# Nanobody design against an ATPase F1/V1/A1 alpha/beta subunit N-terminal domain

The target was an ATPase F1/V1/A1 complex alpha/beta subunit N-terminal domain-containing protein from an Armatimonadota bacterium.

Target sequence: MVVGKIWRISGPLVIAENMKGAQVYEVVEVGDEALIGEIIGLEGDRAIIQVYEDTGGLTVGEKVVGTGKPLLPY

Starting nanobody, numbered sequentially: QVQLQESGGGLVQAGGSLRLSCAASGTIYRIDIMGWYRQAPGKEREFVATILSGGYTFYADSVKGRFTISRDNAKNTVYLQMNSLKPEDTAVYYCAVMNVLGESIFDFEFYWGQGTQVTVSS

The two are predicted to dock like this:
């Protein structure tokens, strides 16, 4: 289980660091509220995540928890 | 800077259809993500649909089967076809765009449109 932290927030996009082992299209829980998001890109130990809920309550440094599963089964 | 021009909103009877458009212009390097969000009065902005440059799409459960997102990469334009509209679809719809500024996808700016009103009467 990957556990990273929010490094940058830009609209619905969240960059998380410490995400080594995560996969593209993996569902993640973002922040202390566990908002649902999806990894859309990876570079080194960083992931760029599209969050599907309002990010207005998030702050840098909150946790990001990988689920190891894609949002849509196929 | 990127400018977003939304169009296609309006008043429609329940069961009707609307098609929203959003064209991105200005200083564009590469637009990777285009999508639609909406906000009803007194509610938080909620995700509607997203489409990546490679054609991958994802929809909120509340709109699956009724809404279809598409894009024209040559025109940097995203569309939302909204069918079988319900009163609960009434909201301001916001276009959203991720403009990647360089070689790394992590070098980006994110832009919101000013919104277009969709009103579905019962």
């Amino acid at each position: 289980m990957v556990v990273g932290k929010i490094w940058r927030i830009s609209g619905p996009l969240v960059i998380a660091e410490n995400m080594k082992g995560a996969q593209v299209y993996e569902v993640v829980e973002v922040g202390d509220e566990a908002l649902i998001g999806e990894i859309i890109g990876l570079e080194g130990d960083r992931a760029i995540i599209q969050v599907y809920e309002d990010t207005g309550g998030l702050t840098v440094g909150e946790k990001v928890v990988g689920t190891g599963k894609p949002l849509l089964p196929y | 800077q990127v400018q977003l021009q939304e169009s296609g909103g309006g008043l429609v009877q329940a069961g009707g259809s609307l098609r929203l458009s959003c064209a991105a212009s200005g200083t564009i390097y590469r637009i990777d993500i285009m999508g639609w969000y909406r906000q009803a009065p007194g509610k938080e902005r909620e995700f509607v649909a997203t489409i990546l440059s490679g054609g991958y799409t994802f929809y909120a459960d509340s709109v699956k089967g009724r809404f279809t997102i598409s894009r024209d990469n040559a025109k940097n334009t995203v569309y939302l076809q909204m069918n079988s509209l319900k009163p609960e679809d009434t909201a301001v719809y916001y276009c959203a765009v991720m403009n990647v500024l360089g070689e790394s996808i992590f070098d980006f700016e994110f832009y919101w449109g000013q919104g277009t009103q969709v009103t579905v009467s019962s």

All structures and binding effects here were computed, and only experiments could confirm them.

## Step 1: F58R and F106M

In the starting nanobody, F58 in CDR2 lay against target Y52, L71 and L72, while F106 in CDR3 touched target I15, L42, E43, R46, A47 and I48. With both mutations, computed binding went up sharply, and this design became the reference. R58 formed a salt bridge with target E38. The more flexible M106 kept most of the old contacts and added a backbone hydrogen bond to target R8. Either change could have contributed.

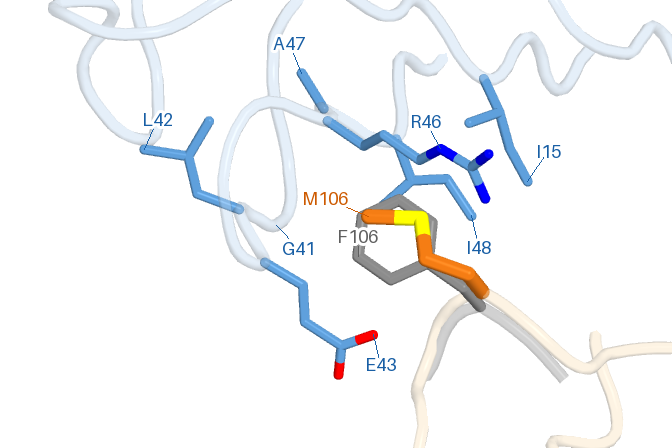
F106M beside target I15, E43, R46 and I48, with the old side chain gray, the new one orange and target residues blue. Here and below, any dashes link polar atoms that lie close in one sampled model; the text follows the consensus of the predictions, so the two can differ.

## Step 2: L52Y and M106F

Binder L52 in CDR2 only grazed target I40, and M106 occupied the patch around target I15 and I48. The double mutant was expected to be a much weaker binder than the reference. The new tyrosine reached I40, but F106 lacked the backbone bond to R8, and binder T50 lost its hold on target Q50. The two larger side chains may have disturbed the fit.

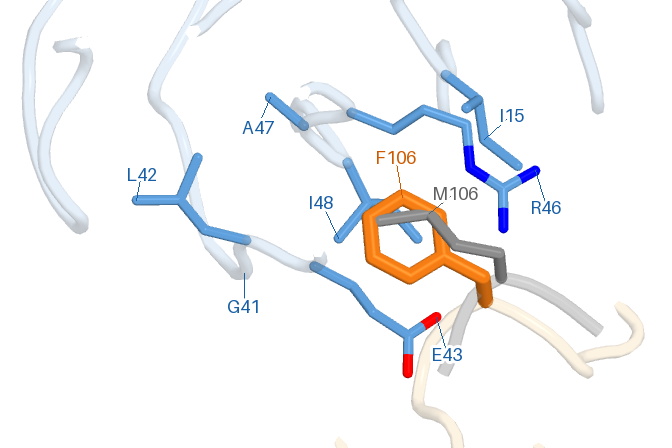
M106F among target I15, L42, E43, R46 and I48.

## Step 3: V100I and M106F

V100 in CDR3 had no lasting target contact, whereas M106 touched target I15, E43 and I48, among others. Computed binding went down. I100 made no steady contact either, and F106 kept all the methionine's partners, including R8, so the contacts did not explain the loss.

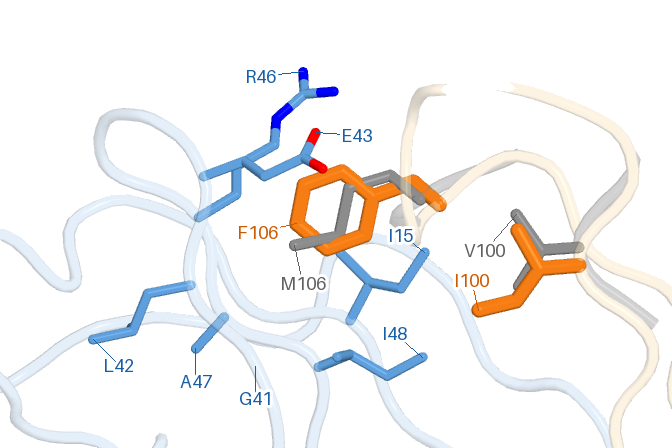
M106F and V100I, with target I15, E43, R46 and I48.

## Step 4: F110M

F110 in CDR3 rested on target P12 and L13. Replacing it with methionine was predicted to be deleterious. M110 kept both contacts and also reached target S10, which suggested that a broad ring suited this surface better than a flexible chain.

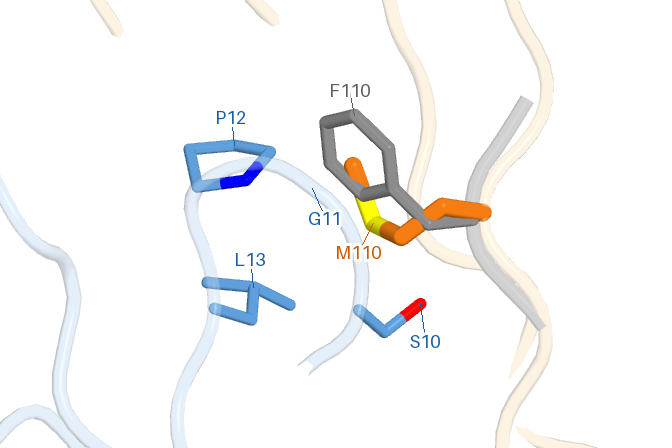
F110M next to target S10, G11, P12 and L13.

## Step 5: I33T and F108L

I33 in CDR1 touched target L13 and I40. F108 in CDR3 covered target R8, S10, L13, I15 and I48, with a backbone hydrogen bond to R8. Together, the mutations were expected to give a weaker binder. T33 barely reached I40, and L108 kept the backbone bond but packed only against I15 and I48. Reduced nonpolar coverage was a plausible cause.

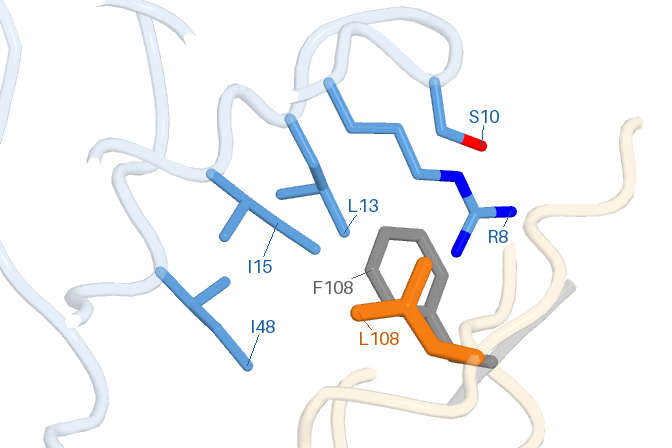
F108L with target R8, S10, L13, I15 and I48.

## Step 6: Y56T and F110I

Y56 in CDR2 lay against target Y25 and hydrogen-bonded to target E38, while F110 sat on target P12 and L13. Computed binding went down steeply. T56 lost E38 and only brushed Y25, and I110 traded P12 for S10. Both replacements were probably too short to cover what the rings had.

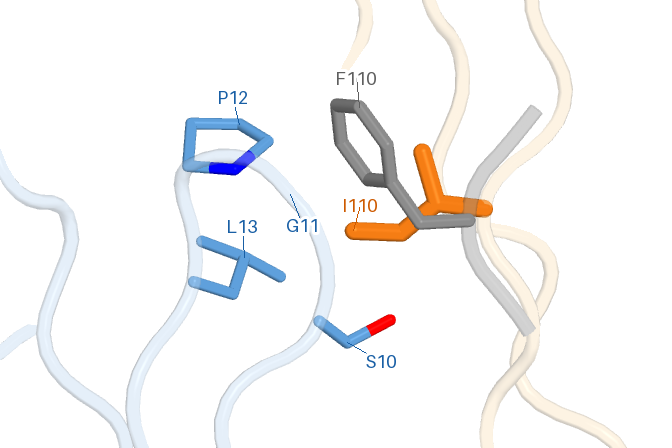
F110I beside target S10, G11, P12 and L13.

## Step 7: Y56S and F108W

Y56 contacted target Y25 and E38, and F108 spanned the target strands carrying R8, I15 and I48. The pair of mutations was predicted to be strongly deleterious. No reliable bound arrangement emerged, leaving no contacts to interpret. Serine may have been too small or tryptophan too bulky.

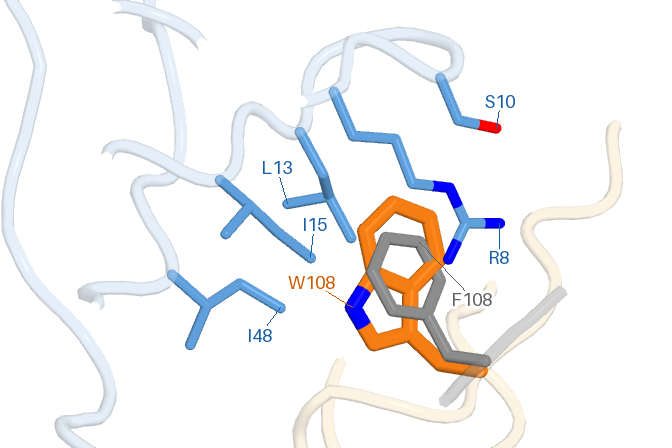
F108W with target R8, S10, L13, I15 and I48.

## Step 8: Y56T and F108I

The same two aromatics, Y56 by target Y25 and F108 by target L13 and I15, were exchanged for beta-branched residues. A far weaker binder was expected, and again its placement was uncertain. Losing both rings plausibly cost too much packing, though their separate roles remained unresolved.

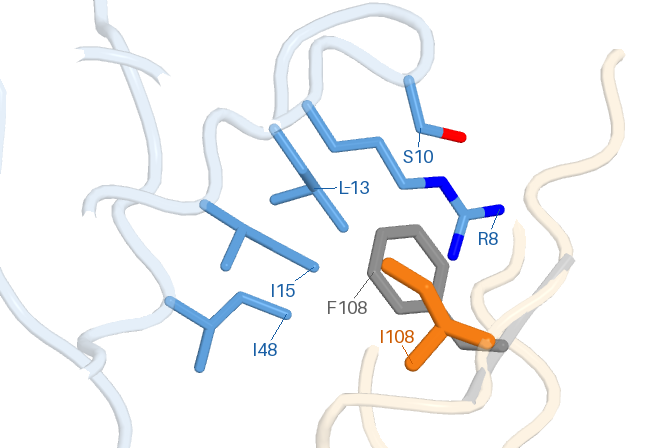
F108I with target R8, S10, L13, I15 and I48.

## Step 9: S104R and M106D

S104 in CDR3 hydrogen-bonded to target E43, and M106 packed against target I15, A47 and I48. Computed binding went down by a wide margin. D106 formed a salt bridge with target R46 but gave up the nonpolar contacts and sat near the negative E43. R104 lost the hydrogen bond and approached the positive R46. Repulsion and lost packing likely outweighed the new ion pair.

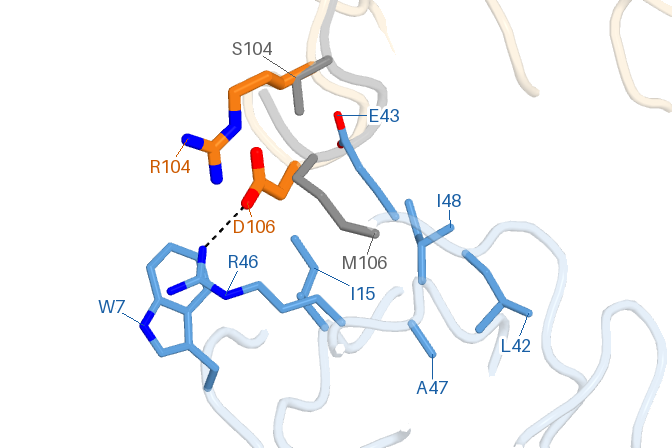
M106D and S104R near target I15, E43, R46 and I48.

## Step 10: R58Q

R58 paired with target E38 and leaned on target Y52 and L71. Glutamine was predicted to be neutral, and the reference kept arginine. Q58 preserved the packing without the salt bridge, while binder Y37 regained a hydrogen bond to target Q50. The charge at 58 therefore seemed dispensable.

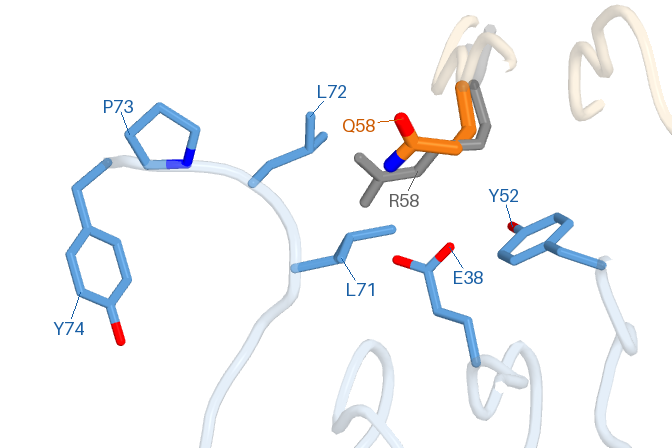
R58Q beside target E38, Y52 and L71.

## Step 11: I33K and S104E

I33 touched the nonpolar target residues L13 and I40, and S104 bonded to target E43. Introducing the two charges was predicted to be highly deleterious. The complex could not be modelled with confidence, but lysine beside a hydrophobic patch and glutamate beside E43 were both plausible liabilities.

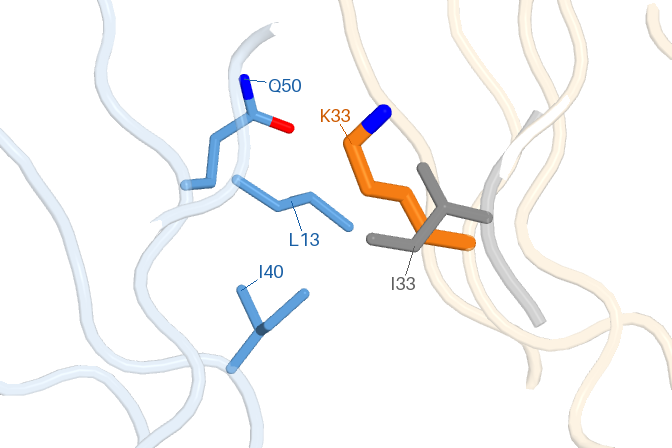
I33K with target L13, I40 and Q50.

## Step 12: R58N

R58, with its salt bridge to target E38 and packing on target Y52 and L71, was shortened to asparagine. Computed binding went down. N58 hydrogen-bonded to E38 and Y52 but lost the packing. Since glutamine had been tolerated, reaching across Y52 and L71 appeared to matter more than polar bonds.

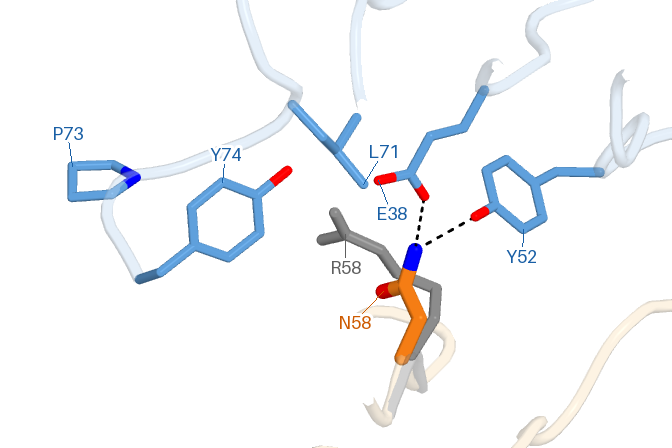
R58N beside target E38, Y52 and L71.

## Step 13: I33L and I105T

I33 contacted target L13 and I40, and I105 in CDR3 touched target I48. This variant was expected to be a stronger binder and became the reference. L33 lay against target Q50 instead. T105 kept I48 and hydrogen-bonded to target E43 through both backbone and side chain. Its hydroxyl seemed well suited to that acidic neighbor, though neither mutation was tested alone.

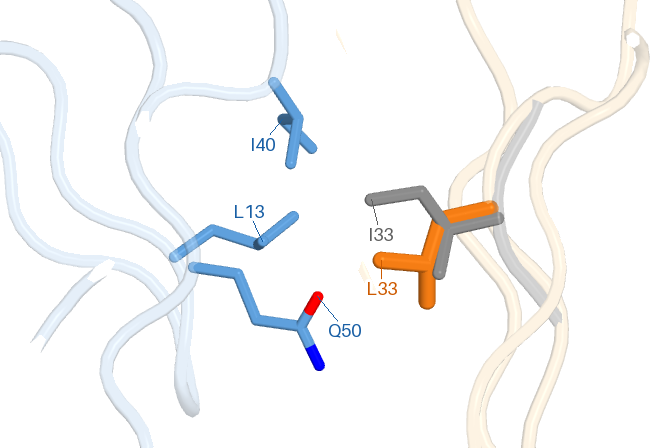
I33L among target L13, I40 and Q50.

## Step 14: L33I and S104T

L33 rested against target Q50, and S104 bonded to target E43. With both mutated, computed binding went down markedly. I33 returned to target L13 and I40, binder L52 lost its contact with I40, and T104 kept the E43 bond. Beta-branching at either site may have fitted poorly, but the contacts hardly explained so large a drop.

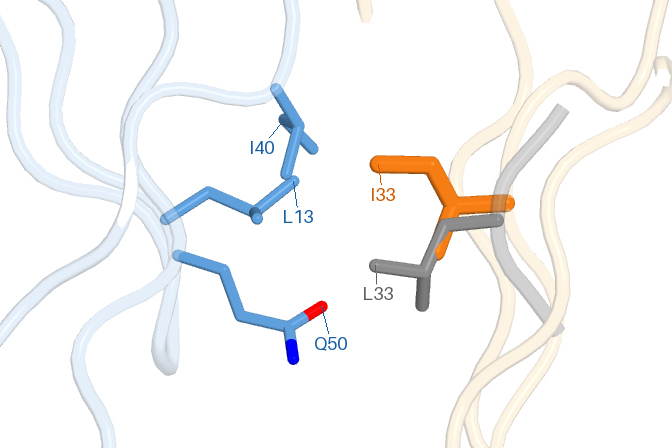
L33I among target L13, I40 and Q50.

## Step 15: M98L and S104N

M98 in CDR3 bridged target L13 and I48, while S104 held target E43. The result was expected to be a much weaker binder. L98 reached only L13, and N104 scarcely touched E43. Methionine's length and serine's compact hydroxyl may both have been missed.

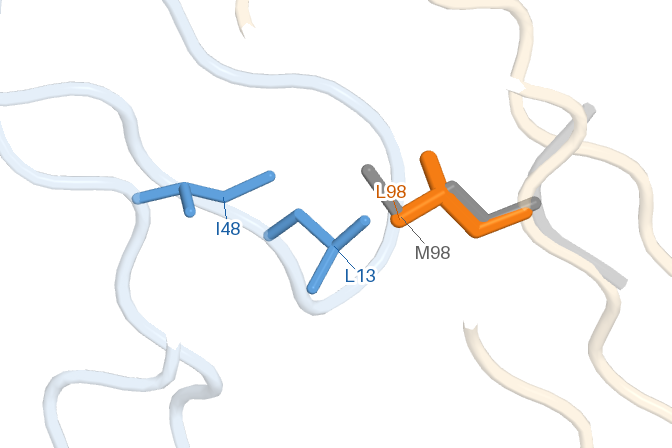
M98L next to target L13 and I48.

## Step 16: G54N

G54 in CDR2 made no steady contact with the target. Asparagine was predicted to be beneficial and was carried into the reference. N54 hydrogen-bonded to target Y25, and binder F110 picked up target S10. The gain probably came from adding a polar partner where there had been no side chain.

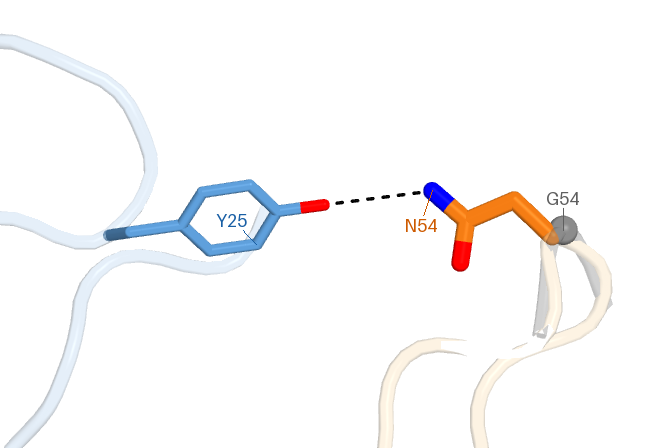
G54N beside target Y25.

## Step 17: T105I and F110A

T105 bonded to target E43 and touched I48, while F110 covered target S10, G11, P12 and L13. Computed binding went down substantially. I105 kept only I48, and A110 only S10. New contacts from binder framework residues Y37 and W112 apparently could not offset the lost bonds and packing.

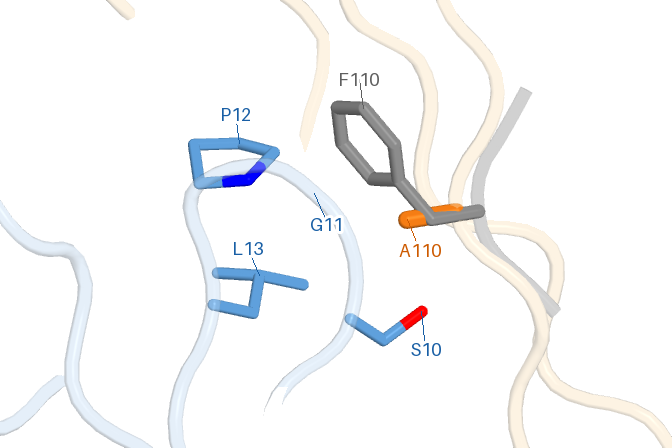
F110A next to target S10, G11, P12 and L13.

## Step 18: E109D and F110L

E109 in CDR3 had no persistent target contact, and F110 spanned target S10 through L13. The pair was predicted to be neutral, so the reference stood. D109 only grazed target R8, and L110 touched just P12. Leucine may have been an adequate substitute, or aspartate may have masked a loss; the contacts did not settle it.

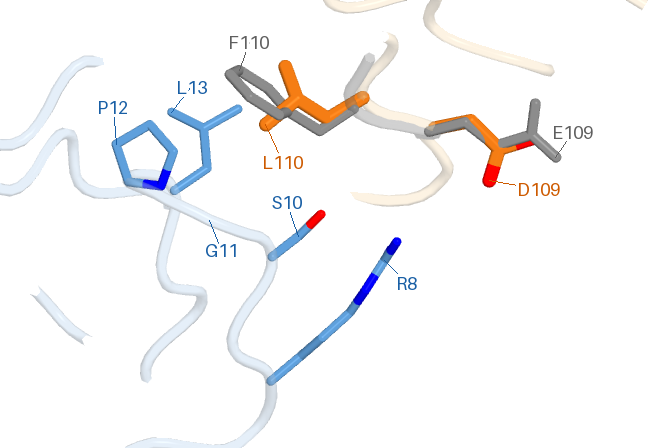
F110L and E109D near target R8, S10, P12 and L13.

## Final design

The best design came from step 16 and carried I33L, G54N, F58R, I105T and F106M. Its interface was modelled with confidence, and it was expected to be a much stronger binder than the starting nanobody.

Final sequence: QVQLQESGGGLVQAGGSLRLSCAASGTIYRIDLMGWYRQAPGKEREFVATILSNGYTRYADSVKGRFTISRDNAKNTVYLQMNSLKPEDTAVYYCAVMNVLGESTMDFEFYWGQGTQVTVSS

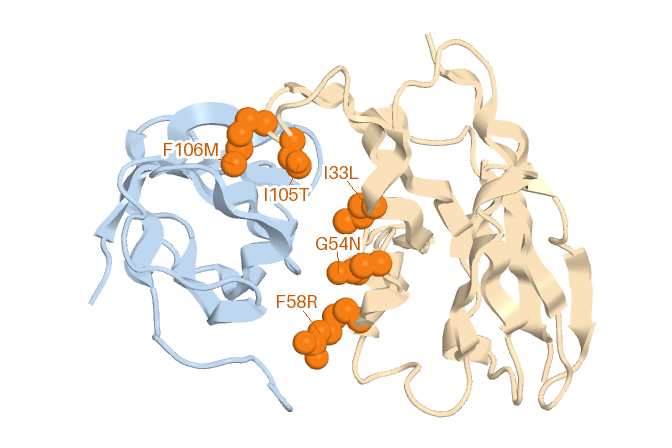
The final complex, with the target pale blue, the binder pale orange and the mutated side chains as orange spheres.

## What the predictions favored

In CDR3, the predictions favored nonpolar coverage of target P12, L13, I15 and I48, supplied by binder M98, M106, F108 and F110. Leucine at 110 was tolerated alongside E109D. The best design also offered target E43 two small hydroxyl-bearing partners, S104 and T105.

In CDR2, they favored N54 bonding to target Y25, Y56 contacting target Y25 and E38, and a side chain at 58 long enough to pack on target Y52 and L71, either arginine or glutamine. In CDR1, the preferred design placed L33 against target Q50.

The predictions disfavored methionine at 110, asparagine at 58, and designs that shrank Y56, replaced F108 or S104, or put charges at 33 or 106. Apart from F110M and R58N, that evidence came from paired mutations, so it applied most firmly to the combinations tested.